# Mutating a nanobody against an XkdX family protein

The nanobody in this post is modelled against an XkdX family protein, on a surface made of a strand, a loop and a helical stretch. The strand mixes lysines with hydrophobic side chains, while the helix sets isoleucines among acidic residues. Every structure and binding outcome here is a prediction, with no measured affinity behind it.

Target sequence: MAKVKTYEFWFVQNKMYASKTIKRVHWWNKWLIMYGCIVLAKCKFKAIDITDEDALTIAKIEFEEDGYYEEVMGVRV

Starting nanobody: QLQLVESGGGLVQAGGSMRLSCAASRNAFKYEVGWHRQAPGKQRELVAKILVTSPNYADSVKGRFTISRDNTKNTVYLQMNSLKVEDTAVYYCAAHSYRYETDYWGQGTQVTVSS

On the target, the strand runs from K42 to A47, the loop from I48 to T51, and the helical surface from D54 to D66. Mutations are always in the nanobody, whose binding loops are CDR1, CDR2 and CDR3. Each mutant is compared with its parent, the best design up to that point.

## F to L at position 29

What happens when an aromatic ring in CDR1 becomes a branched aliphatic side chain?

Result: A large predicted gain, and this mutant becomes the parent. The starting nanobody cannot be placed reliably on the target, whereas the mutant docks with L29 against the target's I61. Leucine may fit this helix better than the bulkier ring.

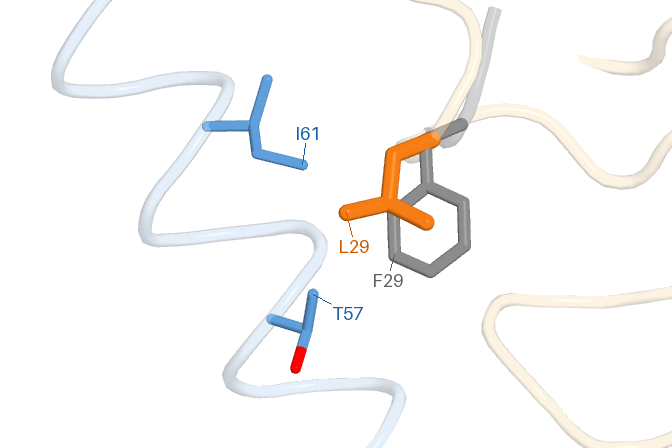
F to L at position 29, with the old side chain in gray, the new one in orange and target residues T57 and I61 in blue. In every panel, a dashed line is a polar contact in that particular model; some don't hold up in repeat predictions, and the text doesn't count them.

## R to N at position 99

How does a short, neutral amide compare with arginine in CDR3?

Result: Predicted binding is much weaker, so R99 stays. The arginine forms salt bridges with the target's E62 and D66. With asparagine, no dependable binding position emerges, which suggests that these charge pairs help anchor the nanobody.

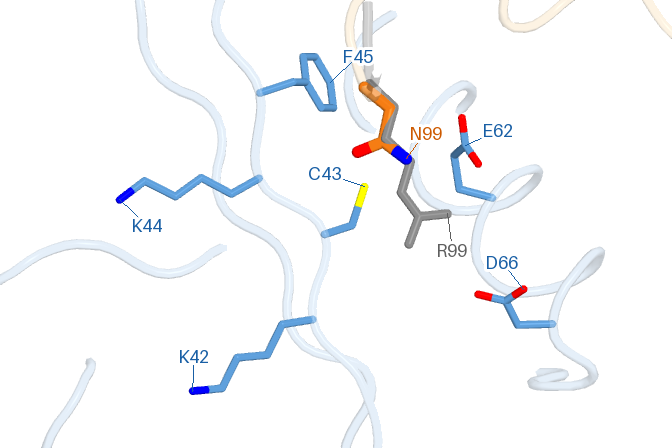
R to N at position 99, shown with target residues including E62 and D66.

## K to R at position 30

Does it matter which positive side chain sits at this CDR1 position?

Result: Computed binding goes down, and the parent keeps K30. Both side chains pair with the target's E62 and E65 and touch I61, but only lysine also contacts I58 here. Arginine's broader tip may fit less well.

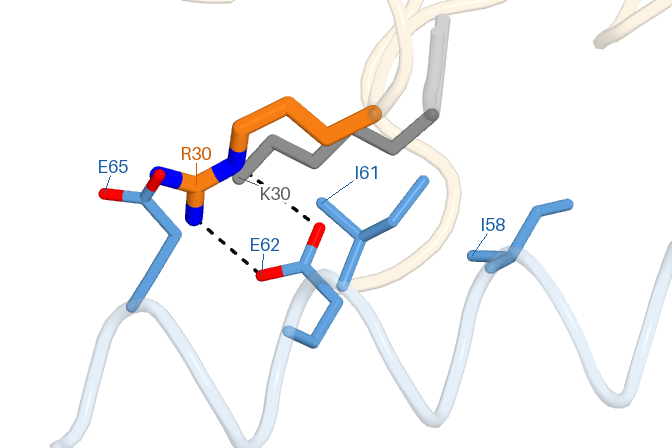
K to R at position 30, beside target residues I58, I61, E62 and E65.

## L to D at position 29

What does a short acidic side chain do in place of leucine?

Result: A large predicted loss, so L29 stays. Leucine rests on the target's I61, while the aspartate mutant has no trustworthy placement. Aspartate may be too short to cover I61 without bringing its charge against that hydrophobic side chain.

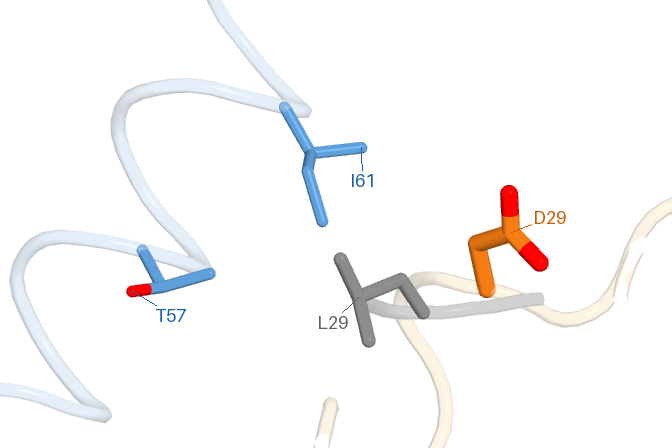
L to D at position 29, with target residues T57 and I61.

## K to H at position 30

How does the nanobody respond to a histidine ring here?

Result: Computed binding falls sharply, and K30 is retained. Histidine still touches the target's I58, I61 and E62, but a hydrogen bond to E65 replaces the salt bridges to E62 and E65. Being shorter and mostly neutral, it is probably a poor partner for these glutamates.

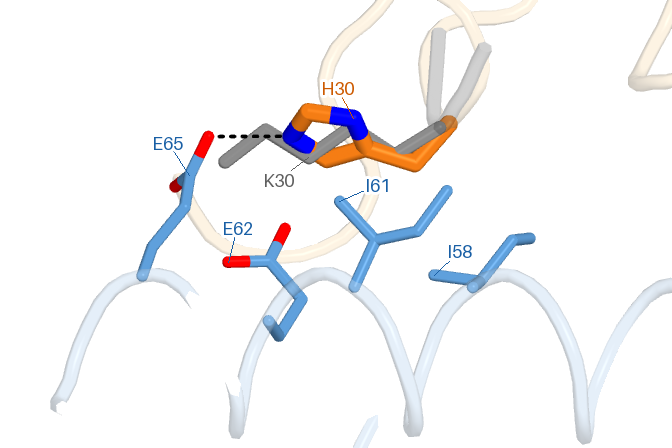
K to H at position 30, among target residues I58, I61, E62 and E65.

## L to G at position 51

What follows from removing this CDR2 side chain altogether?

Result: Predicted binding is about the same, and the parent stands. Leucine's contacts with the target's I50, D54 and I58 disappear, as does a hydrogen bond from nanobody S54 to target D54. Nanobody V52 picks up the contact with I58, which may compensate.

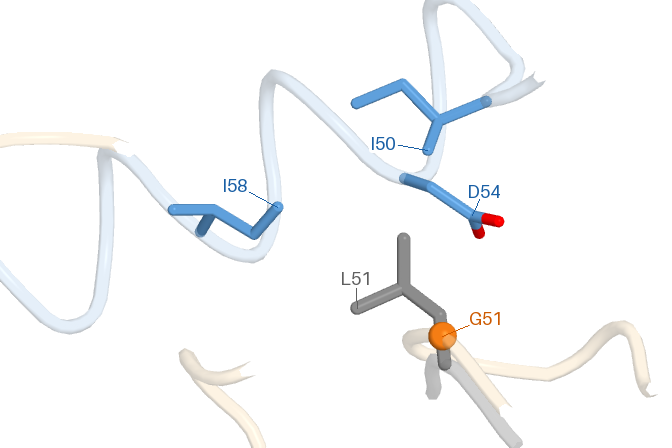
L to G at position 51, near target residues I50, D54 and I58.

## Y to L at position 98

How does leucine compare with tyrosine where CDR3 meets the target's strand?

Result: Predicted binding is stronger, making this the new parent. Tyrosine lies against the target's F45 and A47, and leucine here against F45 only.

CDR2 contacts shift too: nanobody T53 gains packing and a hydrogen bond with target D54, and V52 moves from target T57 to I58. Meanwhile, nanobody K30 and L51 lose touch with target I58 and D54, respectively. The benefit may come from this wider resettling.

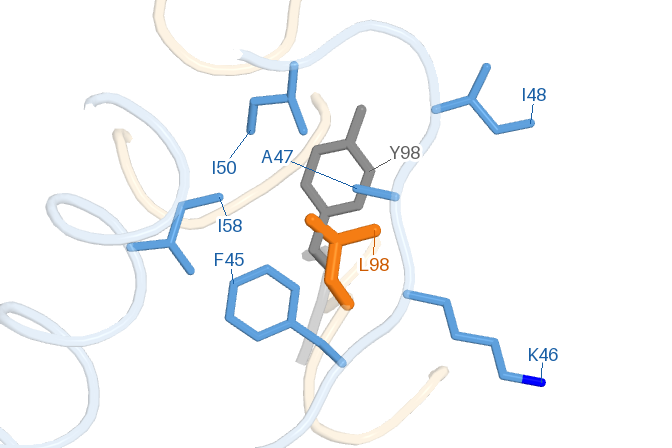
Y to L at position 98, with target residues including F45 and A47.

## P to I at position 55

What is the effect of exchanging a rigid CDR2 proline for isoleucine?

Result: Computed binding is essentially unchanged, and the mutation is not adopted. Neither side chain makes lasting contact with the target, which fits the neutral outcome.

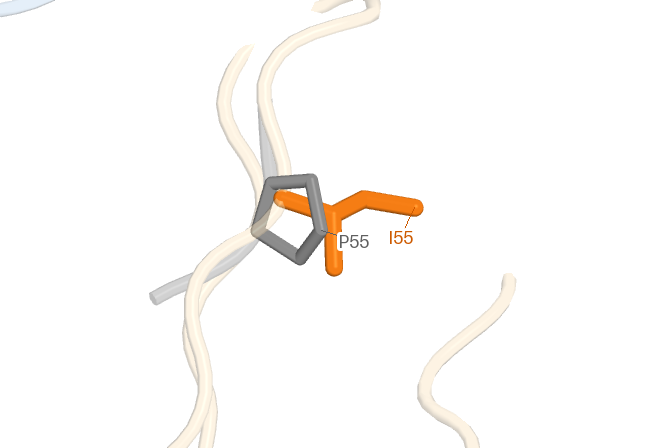
P to I at position 55, with no target residue close enough to draw.

## V to Y at position 52 and S to Y at position 54

What happens when two small CDR2 residues both become tyrosine?

Result: The pair brings a large predicted loss and is dropped. In the parent, V52 touches the target's D54 and I58, and S54 hydrogen-bonds to the backbone of target D49. Y52 trades I58 for T57, while Y54 lies against target I50 and D54 and hydrogen-bonds to D54 and the T51 backbone.

Elsewhere, nanobody T53 loses its hold on D54, and L29 loses contact with target T57. Crowding is a plausible cause, but neither mutation can be blamed individually.

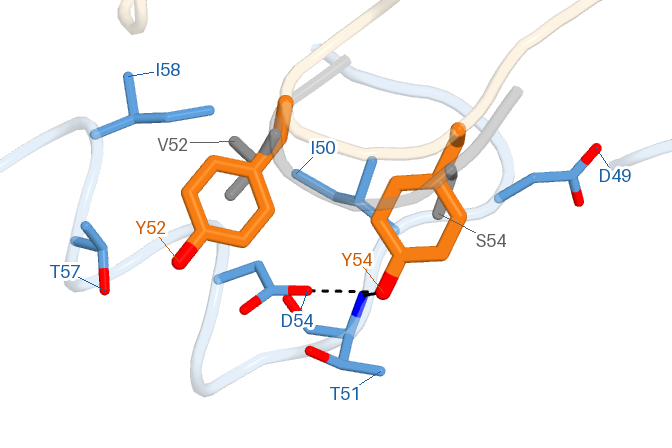
V to Y at position 52 and S to Y at position 54, with target residues including I50, D54 and T57.

## R to K at position 99

Are lysine and arginine interchangeable at this CDR3 position?

Result: Predicted binding is weaker, so R99 remains. In this parent, arginine bridges the target's E62 and D66, touches C43 and hydrogen-bonds to the K42 backbone. Lysine keeps only the D66 salt bridge and packing against E62. Its single amino group apparently cannot serve as many partners as arginine's guanidinium.

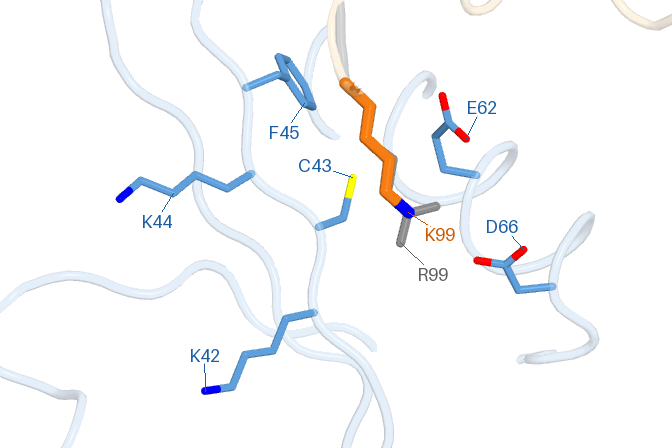
R to K at position 99, beside target residues including K42, C43, E62 and D66.

## R to Q at position 99

What about glutamine, which is polar and fairly long but uncharged?

Result: Computed binding goes down steeply, and the parent is unchanged. Glutamine still touches the target's E62, but arginine's salt bridges and its links to K42 and C43 are gone. The loss exceeds that with lysine, pointing to a role for positive charge.

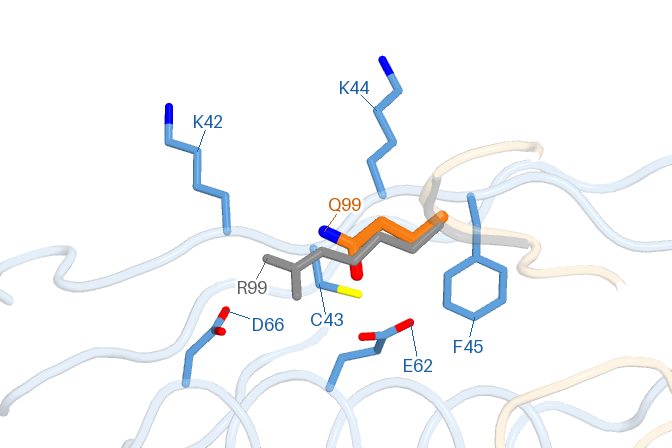
R to Q at position 99, with target residues including K42, C43, E62 and D66.

## L to V at position 51 and P to I at position 55

How does CDR2 fare with valine and isoleucine introduced together?

Result: Computed binding goes up, and both mutations pass into the new parent. V51 keeps leucine's contact with the target's I50 but gives up I58, while I55, like proline, has no stable target contact.

Nanobody S54 switches its hydrogen bonding from the backbone of target D49 to D54, and V52 gains target T57. Nanobody L29 and T53 lose packing against T57 and D54, respectively. Because I55 alone is neutral on the same parent, valine is the likelier contributor, perhaps by letting the loop settle around D54, though a joint effect remains possible.

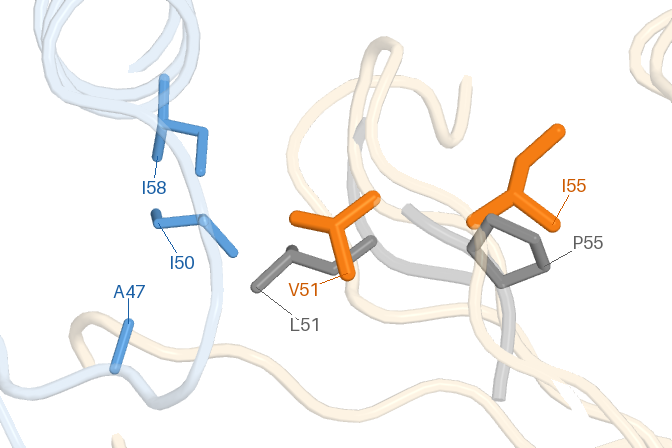
L to V at position 51 and P to I at position 55, with target residues A47, I50 and I58.

## L to E at position 29

What does glutamate, one carbon longer than aspartate, do here?

Result: Predicted binding holds about level, and L29 stays. Glutamate touches the target's I61 as leucine does, and nanobody V51 gains contact with target I58. The extra carbon may let it pack while holding its charge clear, although the aspartate comparison involves an earlier parent.

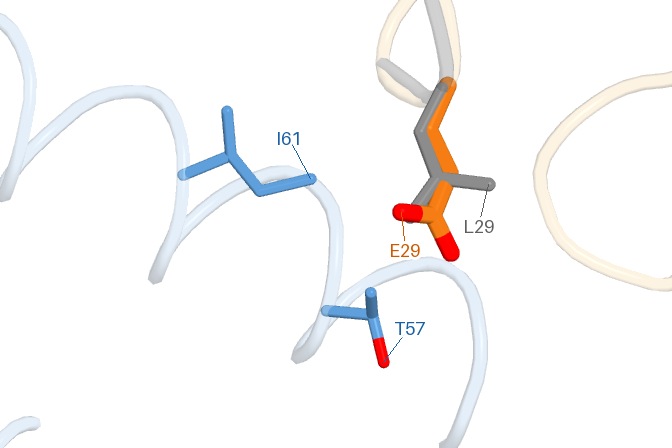
L to E at position 29, next to target residues T57 and I61.

## L to D at position 98

How does an acidic residue fare against the target's strand?

Result: Predicted binding is far weaker, so L98 is kept. In this parent, leucine covers the target's F45 and A47. Aspartate touches F45 and K46 and hydrogen-bonds to the K46 backbone, but that probably cannot repay the cost of putting a charge against a hydrophobic patch.

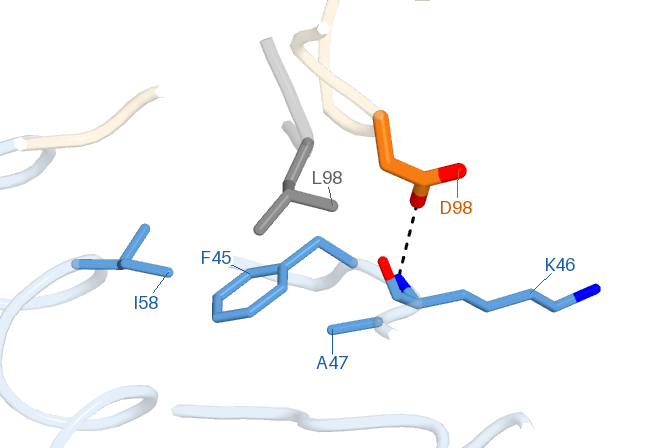
L to D at position 98, with target residues F45, K46, A47 and I58.

## R to N at position 99, on the current parent

Does asparagine behave differently now that the nanobody carries V51, I55 and L98?

Result: It is again a large predicted loss, and R99 stays. This time the mutant can be placed, but asparagine only touches the target's E62. As with glutamine, the salt bridges and the contacts with K42 and C43 are missing.

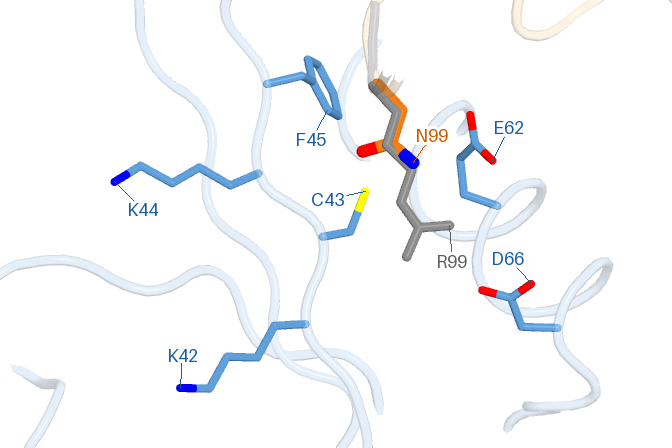
R to N at position 99, near target residues including K42, C43, E62 and D66.

## R to Y at position 26

What happens when an arginine in CDR1 becomes tyrosine?

Result: Computed binding barely moves, and the parent keeps R26. Arginine forms a salt bridge with the target's E65, whereas tyrosine makes no consistent contact. That bridge may be dispensable because nanobody K30 also pairs with E65.

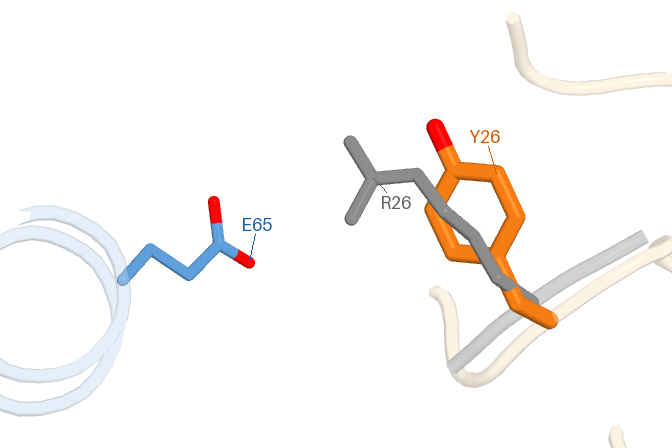
R to Y at position 26, with target residue E65.

## R to K at position 99 and Y to P at position 100

What comes of changing these CDR3 neighbors together?

Result: Predicted binding is much weaker, and neither mutation is kept. Of arginine's contacts, K99 retains only the target's C43. Y100 just grazes target E62, and P100 has no lasting contact. Nanobody K30 also loses packing against target E65.

Lysine alone costs less, so proline may add harm by reshaping the loop, but the different parents leave that uncertain.

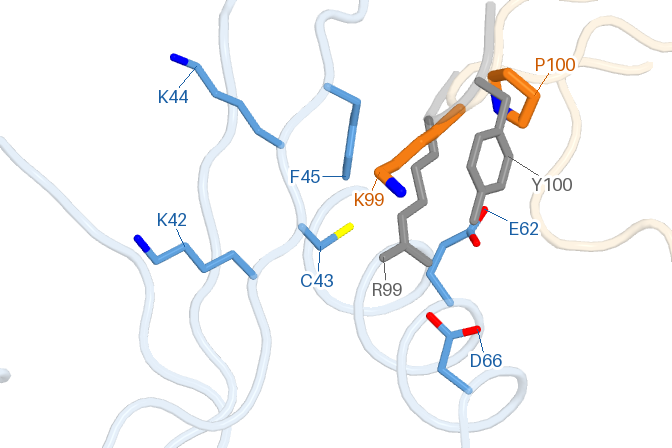
R to K at position 99 and Y to P at position 100, with target residues including C43, E62 and D66.

## V to W at position 51

How does the largest side chain compare with valine in CDR2?

Result: Computed binding drops a long way, so V51 stays. Tryptophan keeps the contact with the target's I50 and adds I58, and nanobody K49 gains a salt bridge with target D49. However, nanobody R99 loses its links to target K42 and C43. The bulky ring may shift the nanobody enough to loosen CDR3 from the strand.

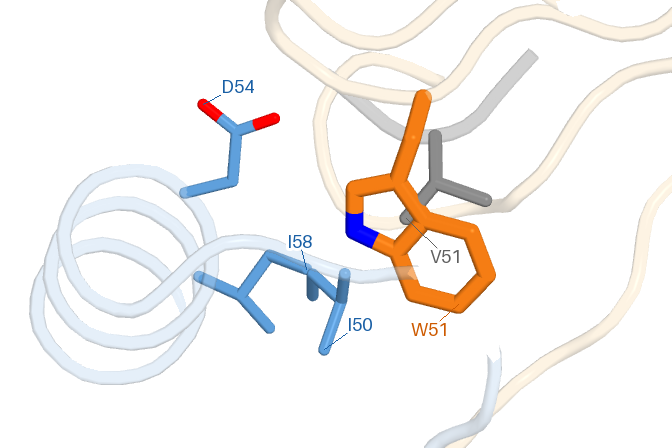
V to W at position 51, beside target residues I50, D54 and I58.

## The resulting nanobody

The best design overall carries F to L at position 29, L to V at position 51, P to I at position 55 and Y to L at position 98. Its predicted binding is far stronger than the starting nanobody's, and its interface is modelled with confidence.

Final sequence: QLQLVESGGGLVQAGGSMRLSCAASRNALKYEVGWHRQAPGKQRELVAKIVVTSINYADSVKGRFTISRDNTKNTVYLQMNSLKVEDTAVYYCAAHSLRYETDYWGQGTQVTVSS

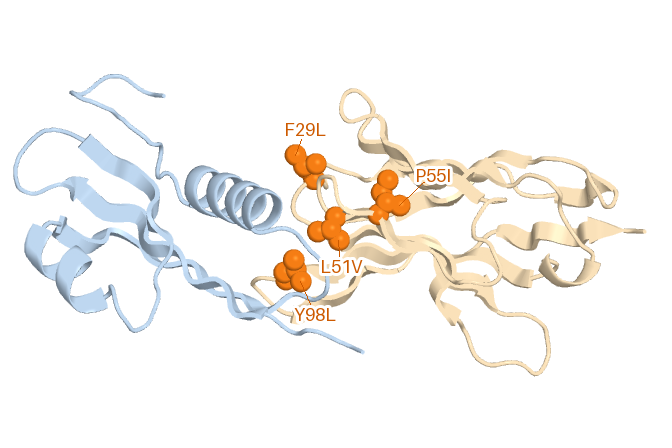
The whole final complex, with the target in pale blue, the nanobody in pale orange and side chains that differ from the start as orange spheres.

## What this target wants from a binder

The predictions favor long, positive side chains facing the acidic helix. Lysine at nanobody position 30 pairs with the target's E62 and E65, and arginine at 99 pairs with E62 and D66 while also reaching the strand. Even swapping lysine and arginine weakens predicted binding at these positions, whereas the salt bridge from position 26 appears optional.

For packing, they favor moderate size: leucine at 98 against the target's F45 and A47, valine at 51 against I50, and leucine at 29 against I61, where glutamate does about as well. The compact CDR2 residues V52, T53 and S54 complete the interface, with valine resting on the helix and the two polar residues hydrogen-bonding to target D54.

The predictions argue against neutral amides at 99, histidine at 30, aspartate at 29 or 98, and phenylalanine at 29. They also disfavor extra bulk in CDR2, whether tryptophan at 51 or paired tyrosines at 52 and 54, where new local contacts come with losses elsewhere in the interface.